The target is a cupin type-2 domain-containing protein from Bacillaceae: MEQSKRQHVIGDEHMGYSYELLAKSRFSSVEPTIVHVTPKDQNVRHDPYTHTEDEFIYILQGTIELFYDDDTYEMSQGDTAYFKGSKPHLFVPVDNIGAKVLTIFIENP

The starting binder is a nanobody of 115 residues: QVQLQESGGGLVQAGGSLRLSCAVSGITVSGARMYWYRQAPGKQRELVAIIGFLGSTTYADSAKGRFTISRDNTKNTVYLQMDNLKPEDTAVYYCNALAPGRSYWGQGTQVTVSS

In silico complex, binder last:
Amino acid sequence: MEQSKRQHVIGDEHMGYSYELLAKSRFSSVEPTIVHVTPKDQNVRHDPYTHTEDEFIYILQGTIELFYDDDTYEMSQGDTAYFKGSKPHLFVPVDNIGAKVLTIFIENP
Amino acid sequence: QVQLQESGGGLVQAGGSLRLSCAVSGITVSGARMYWYRQAPGKQRELVAIIGFLGSTTYADSAKGRFTISRDNTKNTVYLQMDNLKPEDTAVYYCNALAPGRSYWGQGTQVTVSS
Repeated sequence: MEQSKRQHVIGDEHMGYSYELLAKSRFSSVEPTIVHVTPKDQNVRHDPYTHTEDEFIYILQGTIELFYDDDTYEMSQGDTAYFKGSKPHLFVPVDNIGAKVLTIFIENP
Repeated sequence: QVQLQESGGGLVQAGGSLRLSCAVSGITVSGARMYWYRQAPGKQRELVAIIGFLGSTTYADSAKGRFTISRDNTKNTVYLQMDNLKPEDTAVYYCNALAPGRSYWGQGTQVTVSS
């Protein structure tokens, strides 16, 4: 999919997150996105959340703090993680630059 | 304010059908992953069905072949069509939305299946 044709989804604007949708196929147990994380001073909510899918993430740009269950991980460009979405998690911005995170939702592999 | 409101629950005899609705405001259903969960008394909440951003669907084993998740983007509403209902399907059914940075829950609607 050409970058200019991707759908952008803004959930709650003052939360400081949006999805960029990377796939067109309806038949998929895998949903790739880019999560755009706004700079720290524009990101006002830090409530961890859960879902049934696992996630694979790859930091495309910038730095985040990944809250995951009882642990926190600083992740910068090129870093990856695979984790269970059923544990509380959140991408937290750590600077005034923000981040882009390739995020692949993986249903019950 | 994001709100999810379930409706369509009720009492139905085994073998019957119900269609649940989840009316969504404050976000678009096509911009979220949408879920139906259910919780019977004394049990953990369990996944029933998922509809993804692009309309892909996934079902728990207990729902496959009997339940269908769908959405209507013009009404901003998600549905669960439940056919061939069994007493074991008795539960409170919850709509859930995963949007960027946050998850939202409805209040639930009771489904009771009598033998």

Numbering runs sequentially along each chain, with no antibody scheme. The target's site combines a largely hydrophobic patch on its strands and adjoining loops (Tyr19, Leu21, Thr33, Phe105) with three acidic residues (Glu31, Glu53, Glu107). The nanobody meets it with all three binding loops, CDR1 to CDR3, and some framework.

Every structure and effect on binding here is computed, not measured. Each variant is made from, and compared with, the best design so far, called the reference, and only changes that improve on it are carried forward.

## Y104F

The binder's Tyr104, in CDR3, only grazes the target's Asp12. Does Y104F leave binding intact? No, it is predicted to impair binding severely, and the nanobody can no longer be placed reliably. Only a hydroxyl is removed, and so faint a contact does not explain the loss.

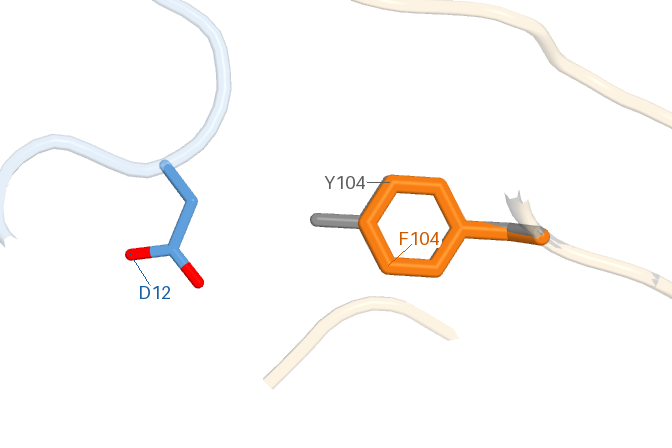
Y104F laid onto the reference pose, with the old side chain in gray, the new one in orange and the target's Asp12 in blue. Throughout, dashed lines are the polar contacts of just the one model drawn; the text counts only contacts that most of the models share.

## A99M

Ala99, also in CDR3, brushes the target's Tyr19. Is A99M a good idea or a bad one for binding? A bad one: predicted binding drops, and no convincing arrangement of the complex emerges. There may be too little room here for methionine's longer side chain.

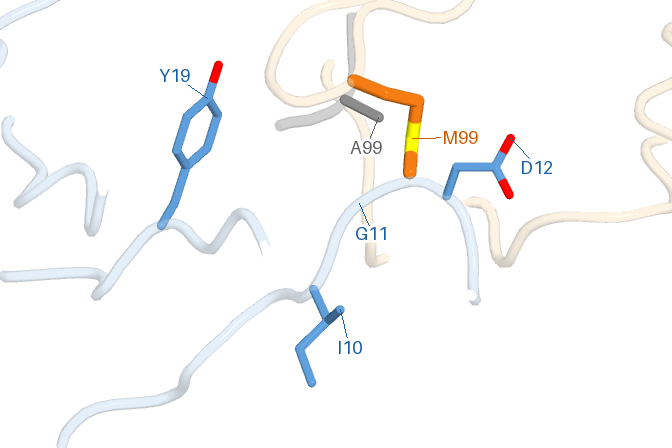
A99M with the target's Ile10, Gly11, Asp12 and Tyr19.

## L98W

Leu98 of CDR3 rests against the target's Tyr49, His51 and Phe105. Suppose L98W were present: would the nanobody become a poorer binder? Yes, a far poorer one in the prediction, with no dependable placement. Leucine probably fits between these rings in a way that bulky, rigid tryptophan cannot.

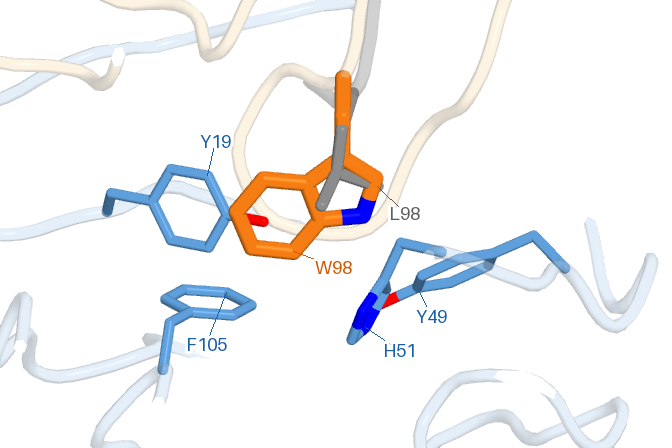
L98W laid onto the reference pose, with the target's Tyr19, Tyr49, His51 and Phe105.

## I50Y

Ile50 of CDR2 lies just within reach of the target's Thr52, Glu53 and Glu107. Would I50Y compromise the binder's hold? Yes, the modelled hold weakens greatly and the pose becomes uncertain. A tyrosine ring might crowd the two glutamates, which both pair with the binder's Arg33.

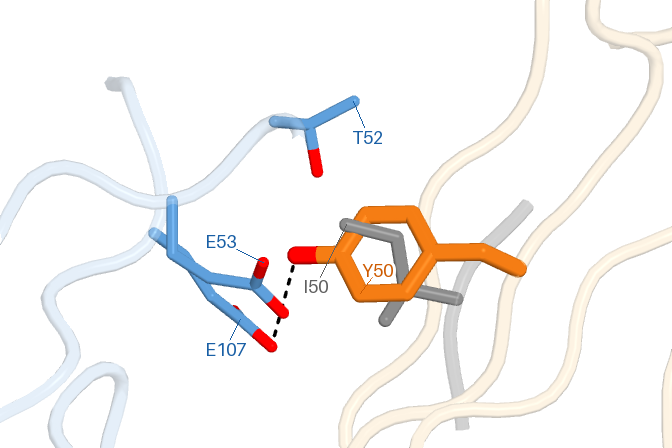
I50Y with the target's Thr52, Glu53 and Glu107.

## L54F

Leu54 of CDR2 lies against the target's Leu21, Ala23 and Lys24, and its backbone hydrogen-bonds to Glu31. Is the L54F variant a stronger binder? No, it is predicted to bind about as well, so leucine stays.

Phenylalanine keeps the three packing partners, but the backbone bond disappears, as does the contact of the binder's Leu98 with the target's Phe105. The position seems to have room for a ring without profiting from the ring alone.

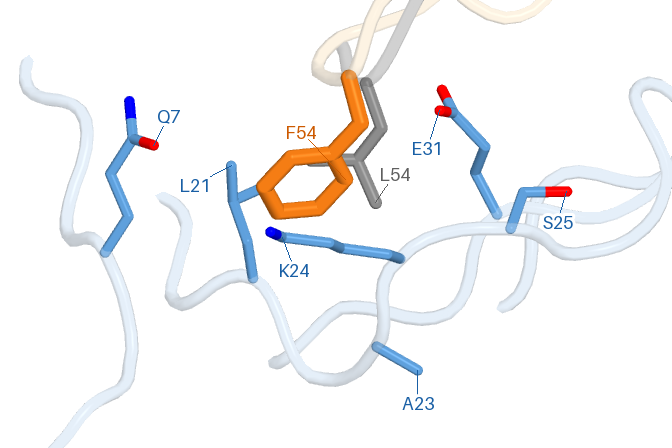
L54F with the target's Leu21, Ala23, Lys24 and Glu31.

## R33Q

Arg33 of CDR1 forms salt bridges with the target's Glu31, Glu53 and Glu107 and leans on Phe105. Does R33Q leave binding intact? No, computed binding falls sharply, leaving no trustworthy pose. Glutamine can form hydrogen bonds, but it is shorter and neutral, so it probably leaves the clustered negative charges uncompensated.

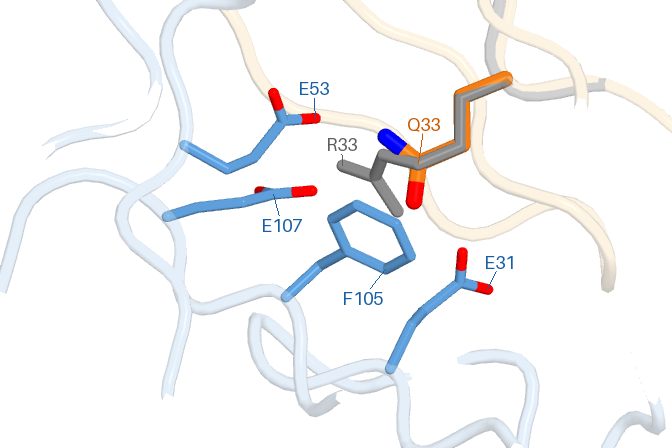
R33Q laid onto the reference pose, with the target's Glu31, Glu53, Phe105 and Glu107.

## Y35W

Tyr35 of CDR1 sits against the target's Glu53 and hydrogen-bonds to it. What about Y35W, good idea or bad? Bad: predicted affinity drops steeply, and the binder's position is unresolved. Tryptophan is wider and holds its hydrogen-bond donor elsewhere, so it probably cannot stand in for the tyrosine hydroxyl.

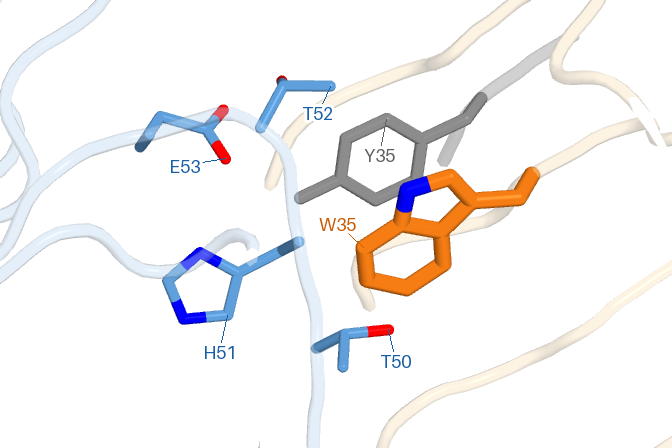
Y35W with the target's Thr50, His51, Thr52 and Glu53.

## F53Y

Phe53 of CDR2 nestles among the target's Tyr19, Leu21, Glu31, Thr33 and Phe105, with a backbone hydrogen bond to Glu31. Suppose the binder carried F53Y: would it bind more poorly? Yes, far more poorly by prediction, and without a credible pose. An added hydroxyl in this pocket may lack both space and a polar partner.

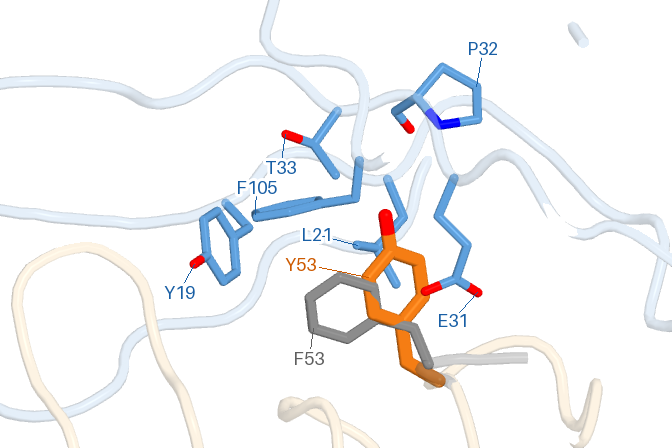
F53Y laid onto the reference pose, with the target's Tyr19, Leu21, Glu31, Thr33 and Phe105.

## S103G

Ser103 of CDR3 makes only glancing contact with the target's Tyr49 and Thr50. Would S103G compromise the hold? Yes, it is expected to weaken it severely, and no clear binding mode remains. The contacts do not account for this, though glycine's flexibility could loosen the loop.

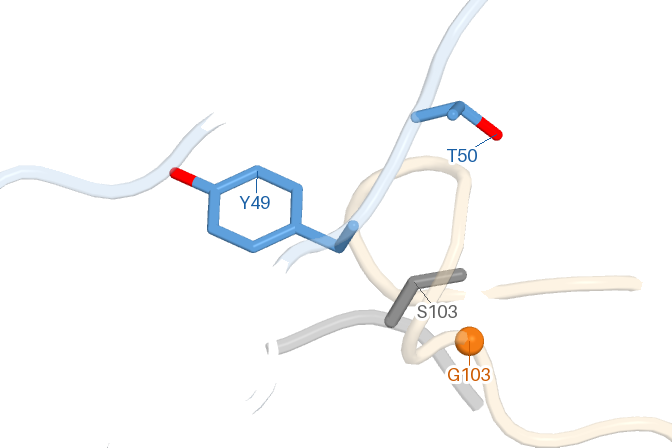
S103G laid onto the reference pose, with the target's Tyr49 and Thr50.

## L54Y

In the reference, Leu54 meets the target's Leu21, Ala23 and Lys24 and bonds to Glu31 through its backbone. Is the L54Y variant a stronger binder? Yes, it is predicted to be stronger, and it becomes the reference.

Tyr54 keeps the same packing and loses the backbone bond. In CDR3, the backbones of Ala99 and Gly101 gain hydrogen bonds to the target's Tyr19 and His46, respectively. Since phenylalanine brings no gain, the hydroxyl seems to matter. It has no evident partner in this model, so it may act by subtly reseating the binder.

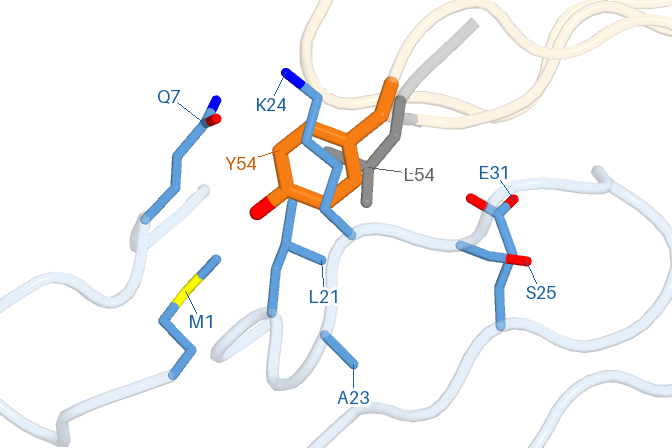
L54Y with the target's Leu21, Ala23, Lys24 and Glu31.

## L98R

The binder's Leu98 still sits among the target's Tyr49, His51 and Phe105. Does L98R leave binding intact? No, modelled binding suffers badly, and the complex has no reliable geometry. Arginine brings length and charge into an aromatic niche. Together with L98W, this suggests a need for a hydrophobic side chain of moderate size.

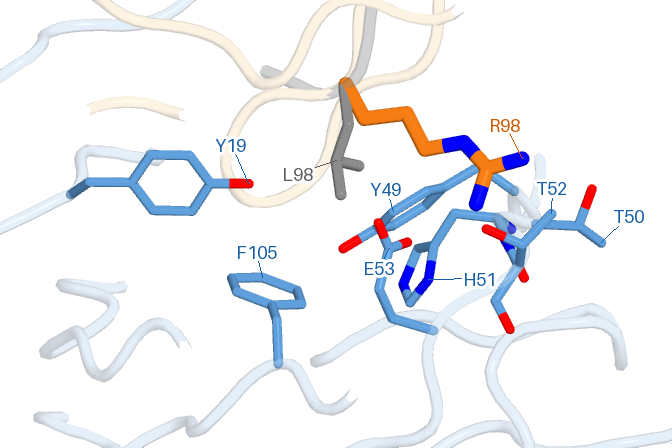
L98R laid onto the reference pose, with the target's Tyr19, Tyr49, His51, Glu53 and Phe105.

## A99R

The backbone of the binder's Ala99 now hydrogen-bonds to the target's Tyr19. Is A99R a good or a bad idea? A bad one, with a large fall in predicted affinity and no settled pose. Arginine and methionine differ in charge but are both long, which points to size as the shared problem.

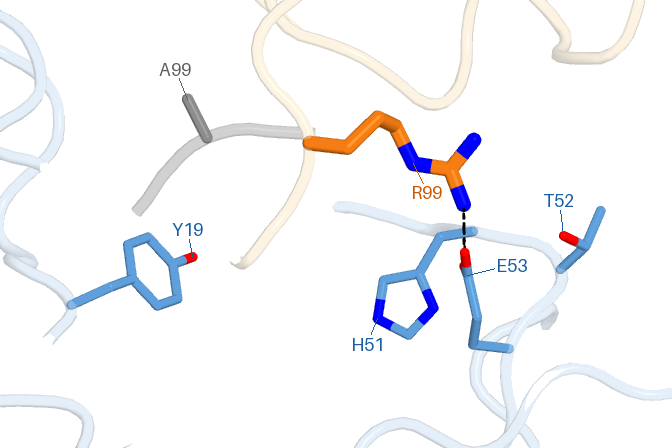
A99R with the target's Tyr19, His51, Thr52 and Glu53.

## F53D

The binder's Phe53 occupies the target pocket lined by Tyr19, Leu21, Glu31, Thr33 and Phe105. Suppose F53D were present: would this be a poorer binder? Yes, it is computed to be much poorer, and its placement is doubtful. Aspartate gives up the ring's packing and is probably repelled by the target's Glu31.

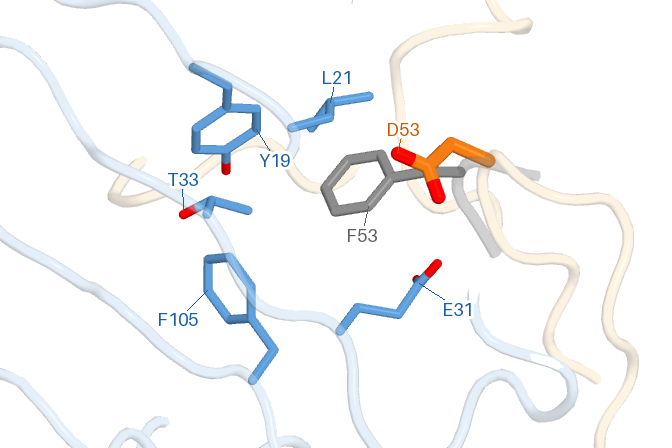
F53D laid onto the reference pose, with the target's Tyr19, Leu21, Glu31, Thr33 and Phe105.

## F53Y beside Tyr54

With Tyr54 next to it, the binder's Phe53 retains its pocket contacts and its backbone bond to the target's Glu31. Would F53Y compromise the hold in this setting? Yes, the predicted hold is again far weaker and the pose uncertain. The same result with either neighbour suggests that the pocket itself disfavors the hydroxyl.

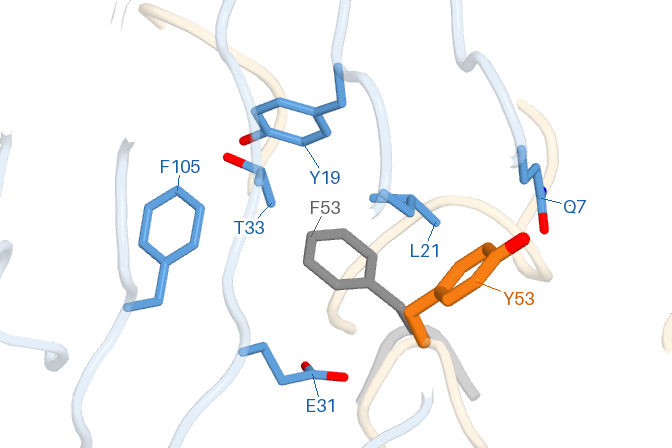
F53Y laid onto the reference pose, with the target's Gln7, Tyr19, Leu21, Glu31, Thr33 and Phe105.

## Y104S

The binder's Tyr104 still only skims the target's Asp12. Is the Y104S variant a stronger binder? Yes, it is stronger in the prediction, and L54Y/Y104S becomes the reference.

Ser104 has no consistent contact with the target, but the pose shifts. The backbones of the binder's Gln1 and Gly26 gain hydrogen bonds to the target's Asp12, and the binder's Ile27 settles against Val9. In exchange, the binder's Tyr37, Ile50 and Tyr54 lose their packing with the target's Thr52, Glu107 and Lys24, respectively. Removing the ring, which Y104F retains, may let CDR1 approach the target's N-terminal loop.

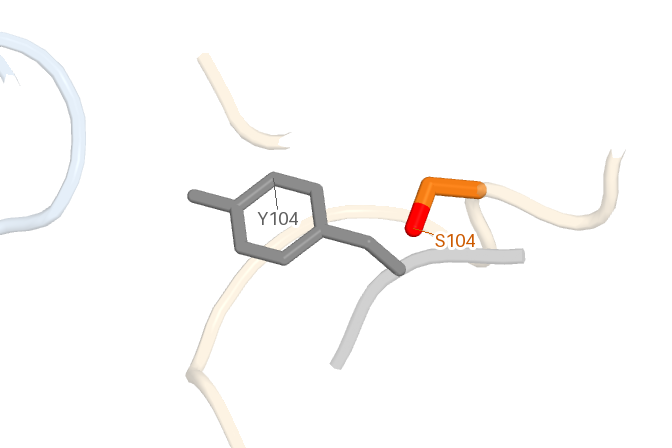
Y104S with the old binder laid onto the new pose and no target residue close enough to be drawn.

## Y54L

In the shifted pose, the binder's Tyr54 lies against the target's Leu21, Ala23, Glu31 and Pro32. Its side chain hydrogen-bonds to the backbones of Leu22 and Pro32, and its own backbone to Glu31. Does Y54L leave binding intact? No, restoring leucine greatly impairs predicted binding, and no dependable pose survives.

Leucine cannot make those side-chain bonds. It serves in the starting design, so the shifted pose probably relies more on tyrosine, and the benefit of Y104S appears to depend on L54Y.

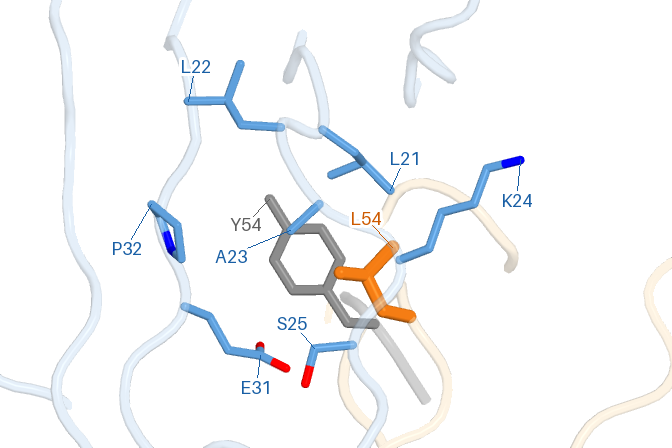
Y54L laid onto the reference pose, with the target's Leu21, Leu22, Ala23, Glu31 and Pro32.

## What the target wants

The best design is L54Y/Y104S, predicted to bind far better than the start, with moderate confidence in its interface: QVQLQESGGGLVQAGGSLRLSCAVSGITVSGARMYWYRQAPGKQRELVAIIGFYGSTTYADSAKGRFTISRDNTKNTVYLQMDNLKPEDTAVYYCNALAPGRSSWGQGTQVTVSS

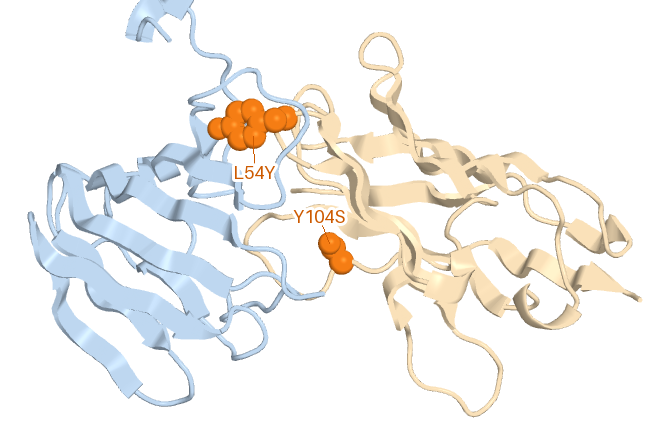
The whole final complex, with the target in pale blue, the binder in pale orange and the side chains changed by L54Y/Y104S as orange spheres.

The predictions favor a binder that answers the target's three glutamates with a long, positive side chain, Arg33, supported by hydrogen bonds from Tyr35 and Thr58, though the latter is untested. For the hydrophobic patch they favor a plain aromatic ring at binder position 53 and a medium aliphatic side chain at 98, with 99 kept small. Binder position 54 does best with tyrosine, whose hydroxyl can reach the target's backbone when paired with serine at 104. That combination also lays CDR1 along the target's loop from Gln7 to Met15.

In the binder, the predictions argue against removing the charge at 33, adding a hydroxyl or an acid at 53, enlarging 35, 50, 98 or 99, and placing glycine at 103 or phenylalanine at 104. They also favor keeping Tyr54 whenever Ser104 is present, and treating lightly contacting positions with care, since a change there can reposition the whole nanobody.